The target is the general stress protein FMN-binding split barrel domain-containing protein from bacteria.

Target sequence: MNIKDVVKVIQASECAQIATFGKDETEGFPEIRALLNLANPKKYPKLKDKAISVDGETVTIYFTTNTSSRKIKQIRANNNVCLYFVLPKKFKGISAIGTMEEVTDMNLKKDFWQTGWLIYYHKGPTDPDYTLMKFTSKYMHCWGNLGIHNFGQPVNSVDK

Starting binder sequence: MDKDERNFLKEMFKAEGVDEKEFDEFMDKYELIKAVNSDDDYIILTFKDKDGNTISLEFQKLI

The predicted pose of the binder on its target:
């Protein structure tokens, strides 16, 4: 499995799963939930060339969420997150740790806007509750093709 | 309702086990009038028929 195969697994996944550090009532525990997979070209064909990109062994992936959400409060407190993508019938999975950052570029937020998202963000692409987020991977631990494959650098070095 | 907006709503209904025929019949009677985030995991959609009767449905969010 190479980095191109990792991107294919991400693109083929039904949804993304994100783990964040719990805050307030869940302090000390991770929380996980599903997100729309904007990198899936079957679901978001208009985003196929922008929702995911690769630079060396680093992937960048965009997501949307409510600004008012608990996950945004958690990310603002600690933006280290884990994404998980899985194709269980193909025995492939991607565990990616990295950072999540809110996008402040309004032009980029408008470029990602989908009209169907009026269900979530009734004021449109300038809705104050519309957040676009950018994930940048630091280390990915992947399984598939009868093996384990790693990309990027571990975030903490340890001696053997 | 915009075609892309309707298609997104159709997929939300399908995820809750409502097929396309049932969805089309529902949308023939009801107009979406309100959407409220009840918490991080659910959105409440309120619909109204021609007589002014309302129904509120909870949908799981993926955002």
């Amino acid at each position: 499995m190479n980095i191109k195969d990792v991107v294919k697994v991400i693109q083929a996944s039904e949804c993304a799963q994100i783990a964040t550090f719990g805050k307030d009532e869940t302090e000390g525990f991770p929380e996980i939930r599903a997100l729309l997979n904007l990198a899936n070209p079957k679901k978001y064909p208009k985003l196929k060339d922008k929702a995911i990109s690769v630079d060396g062994e680093t992937v960048t992936i965009y997501f949307t969420t409510n600004t008012s959400s608990r996950k945004i409060k958690q990310i603002r407190a600690n933006n280290n997150v884990c994404l998980y993508f899985v194709l269980p019938k193909k025995f492939k999975g991607i565990s990616a740790i990295g950072t999540m950052e809110e996008v402040t570029d309004m032009n980029l937020k408008k470029d990602f806007w989908q009209t169907g998202w009026l269900i979530y963000y009734h004021k449109g692409p300038t809705d104050p509750d519309y957040t676009l987020m950018k994930f940048t991977s630091k280390y990915m631990h992947c399984w598939g093709n009868l093996g384990i494959h790693n990309f990027g650098q571990p975030v903490n070095s340890v001696d053997k | 309702m915009d075609k892309d907006e309707r298609n997104f709503l159709k997929e939300m209904f399908k995820a809750e086990g409502v097929d396309e025929k049932e969805f089309d019949e529902f949308m023939d009677k009801y107009e979406l009038i309100k959407a409220v985030n009840s918490d991080d995991d659910y959105i409440i959609l309120t619909f109204k028929d021609k007589d002014g009767n309302t129904i509120s449905l909870e949908f799981q969010k993926l955002i």

Every structure and every verdict on binding here comes from computation, not measurement.

The first design applies Glu5Tyr/Phe8Tyr/Leu32Gln to the starting minibinder, which serves as the reference until a better design replaces it. In the binder's first helix, Glu5 touches target Leu118, and Phe8 lies against target Leu36, Gly116, Trp117, Ile119 and Tyr120. Leu32, in the first strand, grazes target Ile119. Set against the reference, the variant is predicted to be a far weaker binder. It has no reliable bound structure, and no single substitution can be blamed.

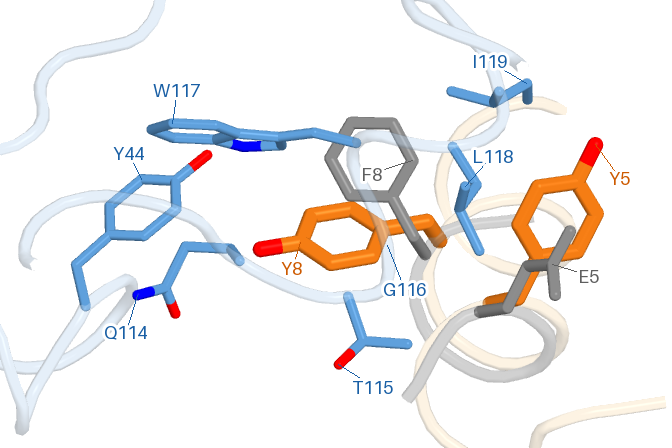
Phe8Tyr and Glu5Tyr near target Tyr44, Trp117, Leu118 and Ile119, with old side chains gray, new ones orange and target residues blue. Each close-up shows one of several predicted models, with close polar atoms joined by dashes; the discussion ignores those that don't recur across predictions.

Ile63Val changes the binder's C-terminal residue, which contacts target Leu36, Thr64, Asn66, Tyr120 and Tyr121. The predicted effect on binding is an improvement, and this design becomes the reference. Valine retains target Leu36, Thr64 and Tyr120 and a backbone hydrogen bond to target Lys71, while binder Asp40 gains a salt bridge with target Arg33. The smaller side chain may let this end of the binder settle more easily.

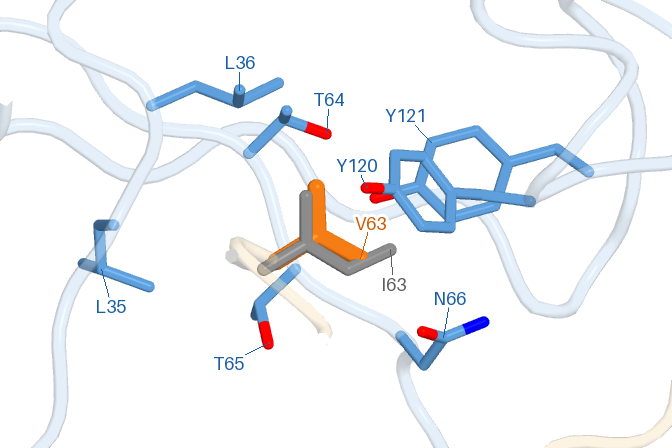
Ile63Val among target Leu36, Thr64, Asn66, Tyr120 and Tyr121.

Leu9Tyr replaces a first-helix residue that only brushes target Ile119. On this prediction, it would make binding essentially no different, so leucine stays. The tyrosine rests more fully on target Ile119, but binder Glu5 loses its contacts with target Leu118 and Ile119. The gains and losses may cancel.

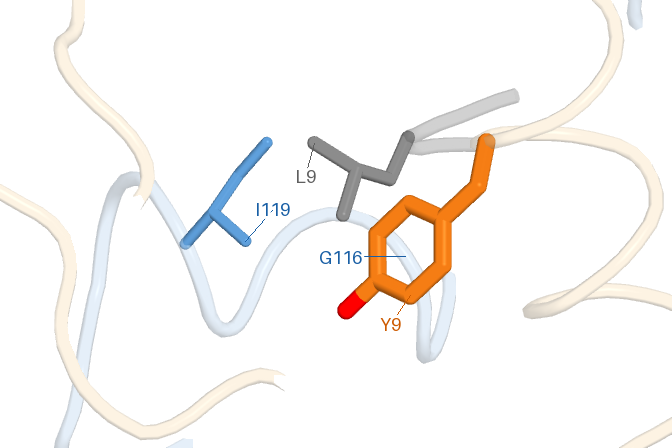
Leu9Tyr beside target Gly116 and Ile119.

Val63Leu alters the terminal side chain that meets target Leu36, Thr64 and Tyr120. The change seems to hurt predicted binding, and valine is retained. No dependable pose emerges, but since isoleucine also fares worse than valine, the site plausibly has little room for an extra carbon.

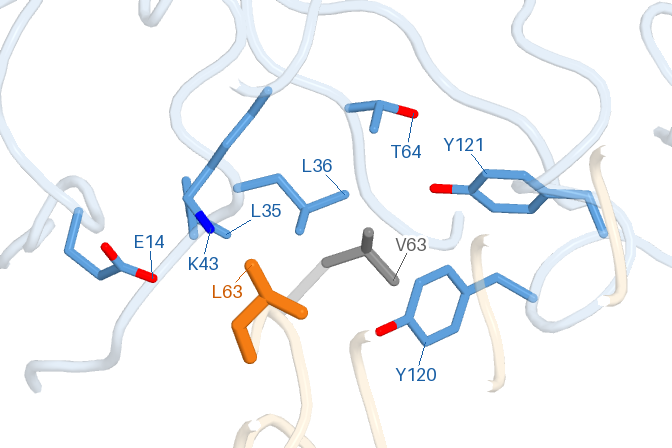
Val63Leu, laid onto the earlier design's pose, near target Leu36, Thr64 and Tyr120.

Asp4Arg reverses the charge of a first-helix residue lying against target Thr115. With it in place, modelled binding is about the same as for the reference, which stands. Arginine keeps that contact but comes near the like charge of target Lys46, so it appears to offer nothing useful.

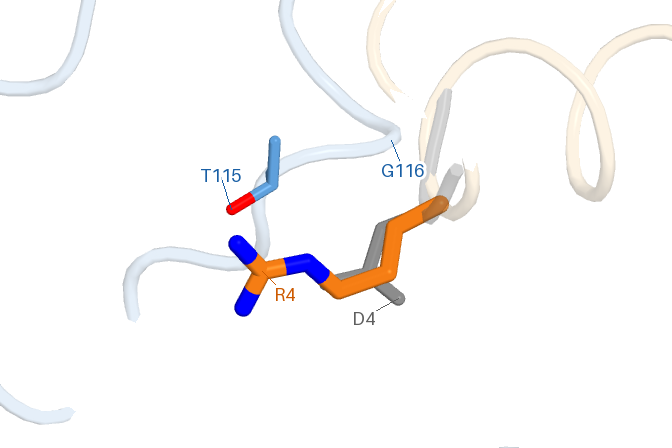
Asp4Arg beside target Thr115 and Gly116.

Asp4Tyr/Val63Phe places aromatic rings at two binder positions, one touching target Thr115 and the other target Leu36, Thr64 and Tyr120. Applied to the reference, the pair strongly disfavors computed binding and is dropped. The complex cannot be modelled with confidence. Crowding at binder position 63 would fit the earlier results, although the tyrosine may also contribute.

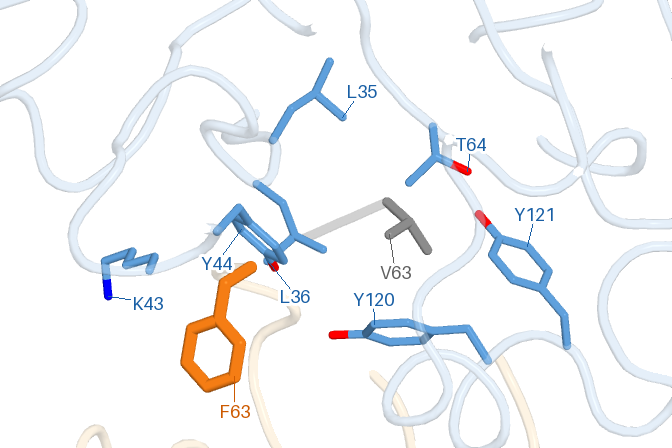
Val63Phe, laid onto the earlier design's pose, near target Leu36, Thr64, Tyr120 and Tyr121.

Leu45Phe lies in the binder's second strand, where leucine just reaches target Ile119. The variant is predicted to be a roughly equivalent binder and is not adopted. The ring makes fuller contact with target Ile119 while binder Met12 and Ile43 lose theirs, suggesting that one hydrophobic contact simply displaces others.

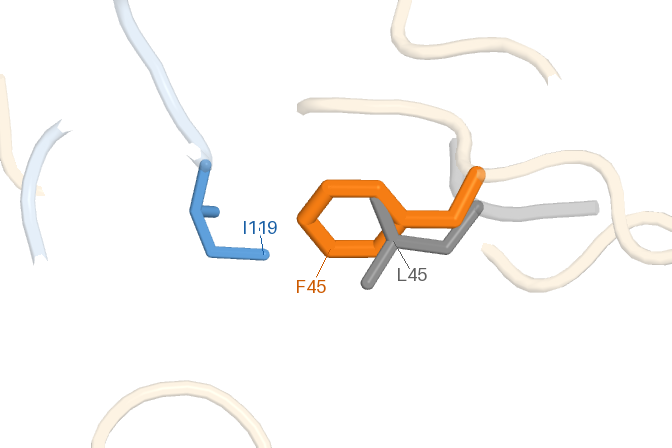
Leu45Phe beside target Ile119.

Asp4Gly removes the binder side chain that rests on target Thr115. Judged against the reference, the predicted effect is an improvement, and glycine is carried forward. It only skims target Thr115 and Gly116, but binder Asp2 now hydrogen-bonds to target Thr115 and touches target Leu118. Binder Asp39 also takes over from Asp40 in bonding to the backbone of target Arg70. The benefit is probably indirect, perhaps a repositioning of the start of the helix.

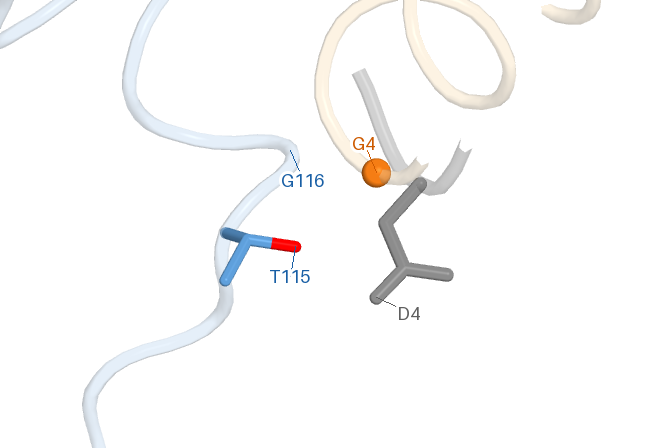
Asp4Gly beside target Thr115 and Gly116.

The next design is Gly4Glu/Glu5Leu/Glu22Gln. In the reference, Gly4 skims target Thr115 and Gly116, Glu5 contacts target Leu118 and Ile119, and Glu22, in the second helix, has no lasting target partner. On this prediction, binding would be little different, so the reference is unchanged. Binder Glu4 forms a salt bridge with target Lys46 and a hydrogen bond to target Thr115, and Leu5 meets target Gly116 and Ile119. Loss of the hydrogen bonds from binder Asp2 and Asp39 may offset these gains.

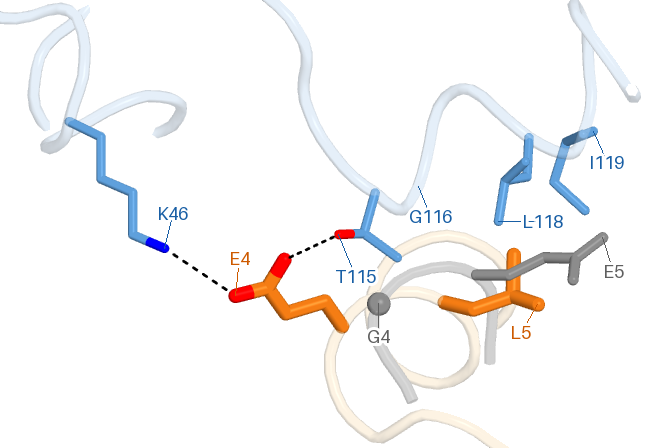
Glu5Leu and Gly4Glu near target Lys46, Thr115, Gly116 and Ile119.

Glu5Ile puts a branched hydrocarbon where the binder's glutamate touches target Leu118 and Ile119. The change seems to do little for predicted binding and is set aside. Isoleucine keeps both partners and adds target Thr115, but binder Asp2 and Asp39 again lose their hydrogen bonds, in what may be a similar trade.

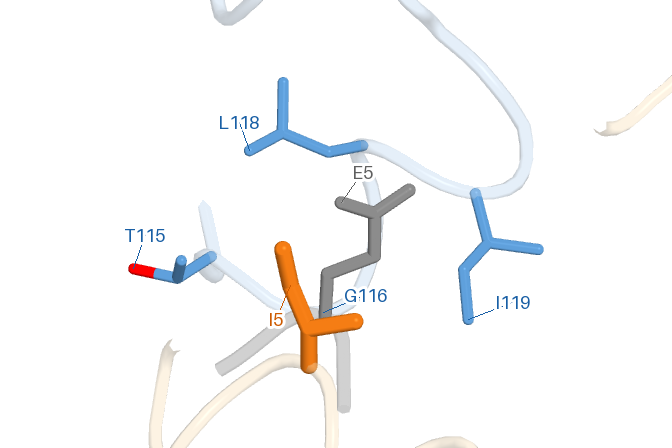
Glu5Ile near target Thr115, Leu118 and Ile119.

Glu5Ile/Phe8Glu/Glu11Phe combines that substitution with two more along the same helix. Binder Phe8 contacts target Leu36, Gly116, Ile119 and Tyr120, whereas binder Glu11 has no steady target contact. With all three in place, predicted binding is stronger, and this design becomes the reference. Binder Glu8 hydrogen-bonds to target Tyr44 and Tyr120, Phe11 lies along target Lys43, and Ile5 touches target Ile119. Binder Lys14 also gains a salt bridge with target Glu14. Tyrosine hydroxyls are good donors to a carboxylate, which may explain how a site that holds a ring can also suit an acid. The individual contributions remain unresolved, though Glu5Ile alone is neutral.

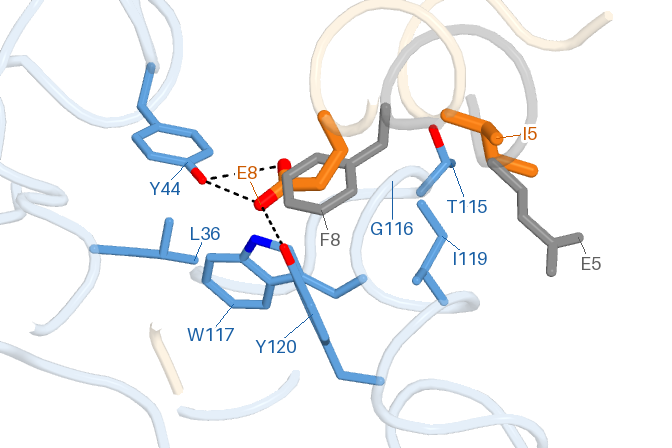
Phe8Glu and Glu5Ile near target Leu36, Tyr44, Ile119 and Tyr120.

Lys14Glu/Ile43Leu/Val63Arg alters three parts of the binder. Lys14 pairs with target Glu14, Ile43 in the second strand touches target Ile119 and Tyr120, and Val63 meets target Leu36, Thr64 and Tyr120. Applied to the reference, the set heavily disfavors modelled binding and is discarded. The salt bridge disappears and binder Leu43 keeps only target Tyr120, although Arg63 adds hydrogen bonds with target Ala34 and Asn66. The lost charge pair and the bulkier terminus are both plausible causes.

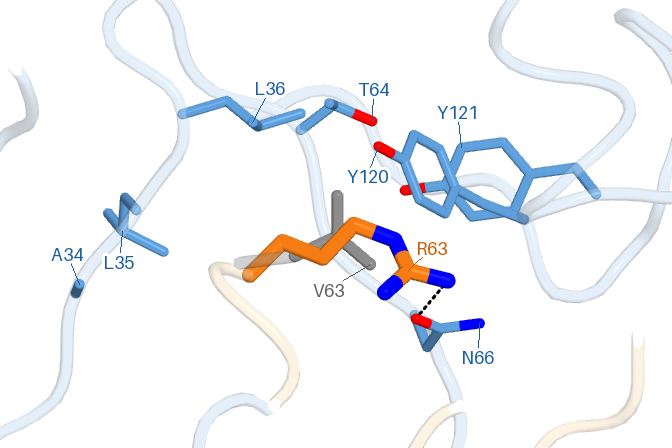
Val63Arg among target Ala34, Leu36, Asn66 and Tyr120.

Phe11Glu/Ala35Tyr replaces the binder ring lying on target Lys43 and a first-strand alanine whose backbone bonds to target His122. The variant is a weaker predicted binder than the reference and is not kept. Binder Tyr35 contacts target Ile119 and His122. Binder Glu11 pairs with target Lys43 but also approaches target Glu14, which loses its salt bridge to binder Lys14. Repulsion between the acids may outweigh the new pairing, though the tyrosine's share is unknown.

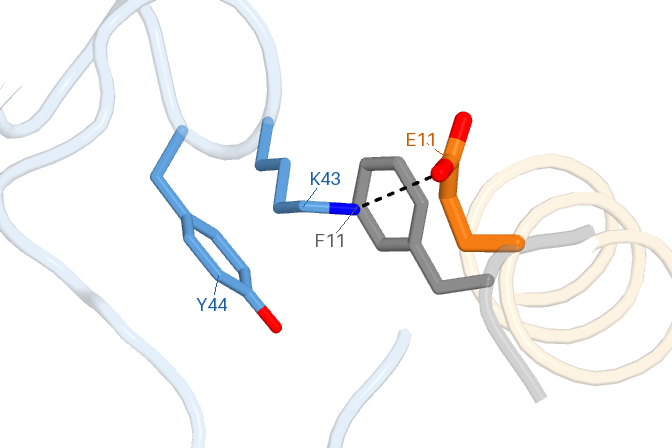
Phe11Glu beside target Lys43 and Tyr44.

Ile5His introduces a polar ring where the binder touches target Ile119. The computed effect on binding is a reduction, so isoleucine remains. Histidine reaches target Gly116, Leu118 and Ile119, but binder Glu8 and Met12 slip off target Ile119, and Glu8 no longer rests against target Tyr120. The ring may make its own contacts at its neighbors' expense.

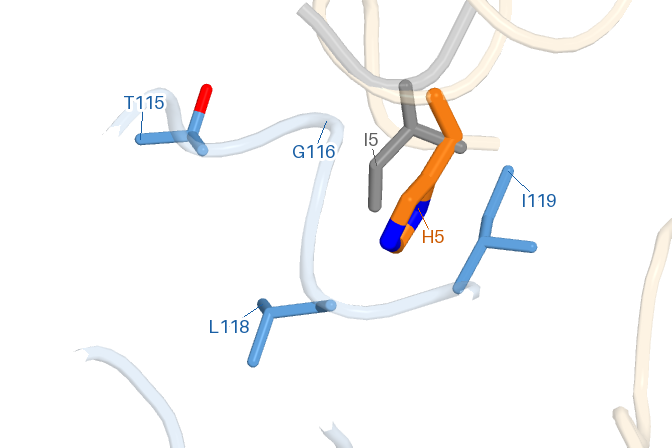
Ile5His near target Gly116, Leu118 and Ile119.

Asn7Ser/Asn37Leu exchanges two binder asparagines. Asn7, in the first helix, hydrogen-bonds to the backbone of target Lys43, while Asn37, in the first strand, touches target Tyr120 and bonds to its backbone. On this prediction, the pair would make binding stronger, and both substitutions enter the reference. Binder Ser7 bonds to target Lys43 through both backbone and side chain, and Leu37 lies against target Tyr120. Binder Glu8 gains packing with target Tyr44 and Trp117, and Phe11 with target Glu14, while several contacts with target Ile119 fade. A better-seated helix or a nonpolar partner for target Tyr120 could account for the gain.

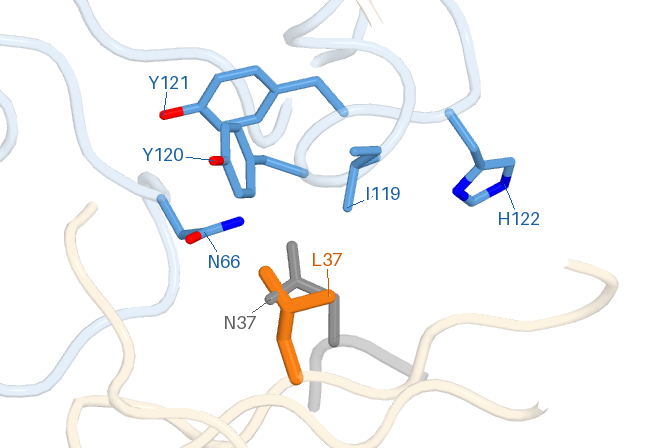
Asn37Leu near target Ile119, Tyr120, Tyr121 and His122.

Leu45Tyr revisits the second-strand leucine at the edge of target Ile119. The change seems to hurt in the prediction, and the reference stands. The tyrosine contacts target Ile119, as does binder Glu8, which does not explain the decline. Since phenylalanine is tolerated in an earlier background, the added hydroxyl may be poorly accommodated.

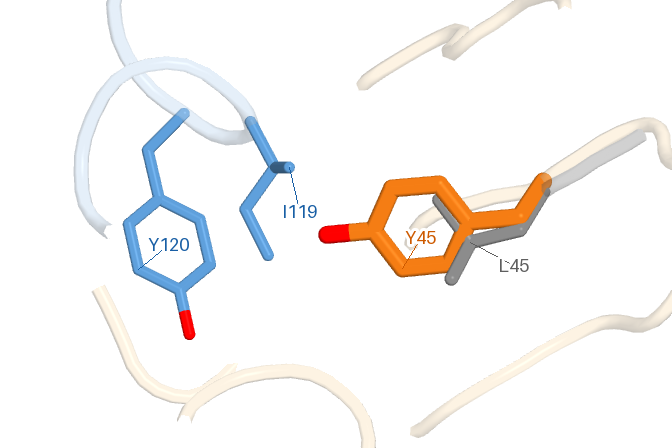
Leu45Tyr beside target Ile119 and Tyr120.

Ser7Thr/Lys61Gly changes the binder serine bonded to target Lys43 and a lysine in the terminal loop that hydrogen-bonds to target Asn66, close to target Lys71. With both in place, binding is expected to be weaker than for the reference, and neither is kept. Binder Thr7 has no persistent target contact, Gly61 merely brushes target Ala34, and Glu8 loses its salt bridge with target Lys43 and its packing with target Tyr44 and Trp117. Losses at either site could be responsible.

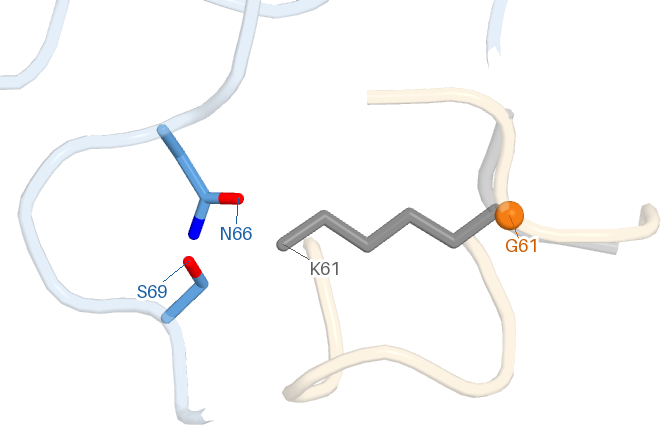
Lys61Gly near target Asn66 and Ser69.

Leu62Gln alters the adjacent binder residue, which touches target Cys15, Ala34 and Leu36 and shares a backbone hydrogen bond with the last of these. Applied to the reference, it is about neutral for predicted binding, and leucine stays. Glutamine contacts target Ala34, Leu35 and Leu36 and preserves the hydrogen bond, so the main chain may matter more here than side-chain polarity.

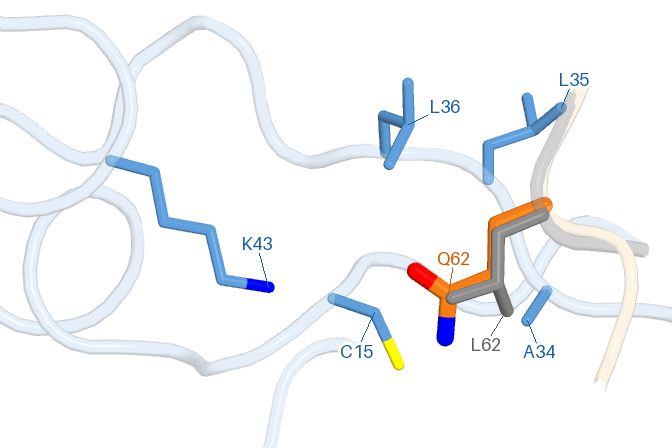
Leu62Gln near target Cys15, Ala34, Leu35 and Leu36.

Leu32Lys places a charge in the binder's first strand, where leucine lightly touches target Ile119. Set against the reference, the variant is predicted to be a weaker binder and is dropped. Lysine makes the same marginal contact, but binder Glu8 loses packing with target Tyr44 and Trp117, and Phe11 with target Glu14. The effect may be indirect, through the way the strand supports the helix.

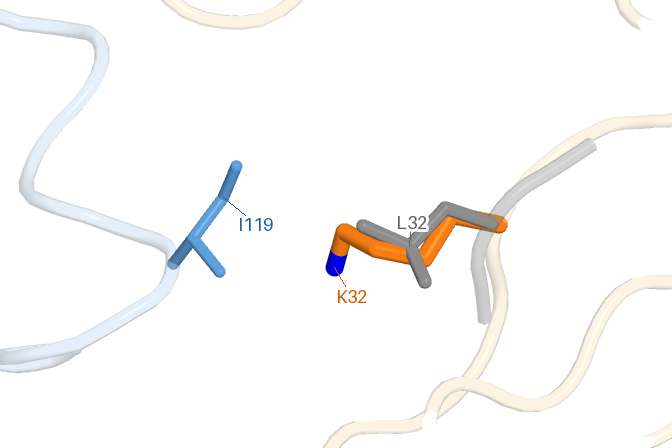
Leu32Lys beside target Ile119.

The best design overall carries Asp4Gly/Glu5Ile/Asn7Ser/Phe8Glu/Glu11Phe/Asn37Leu/Ile63Val. It is predicted to bind far better than the starting sequence, and its interface is modelled with confidence.

Final binder sequence: MDKGIRSELKFMFKAEGVDEKEFDEFMDKYELIKAVLSDDDYIILTFKDKDGNTISLEFQKLV

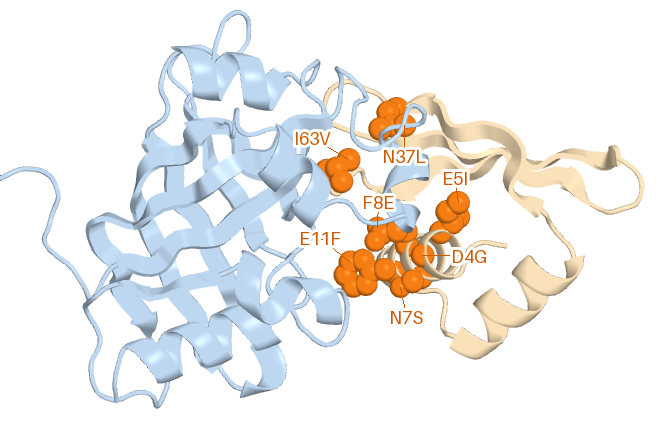
The whole final complex, with the target pale blue, the binder pale orange and side chains that differ from the start as orange spheres.

Against this target, the predictions favor a first helix with a mixed polar and nonpolar face. Binder Glu8 sits at its center, bonding to target Lys43, Tyr44 and Tyr120. Around it, the binder offers a small hydroxyl at position 7 for target Lys43, an aromatic ring at 11 for target Glu14, Cys15, Leu36 and Lys43, and a positive charge at 14 for target Glu14, although these preferences all rest on combined substitutions. Glycine is favored over aspartate at binder position 4. Nonpolar side chains at binder positions 5 and 9 cover target Ile119, and those at 12, 37 and 43 surround target Tyr120.

Outside the helix, the favored binder sets an acidic loop, Asp39 to Asp41, against target Arg33, Arg70 and Lys71. Its tail bonds to target Asn66 through Lys61 and to target Leu36 through the backbone of residue 62, then ends in a compact valine. The predictions argue against larger side chains at binder position 63, histidine at 5, lysine at 32 and tyrosine at 45, and more tentatively against acids at 11 or 14. Added contact with target Ile119 brings no predicted gain by itself, so each substitution is best judged together with what its neighbors lose.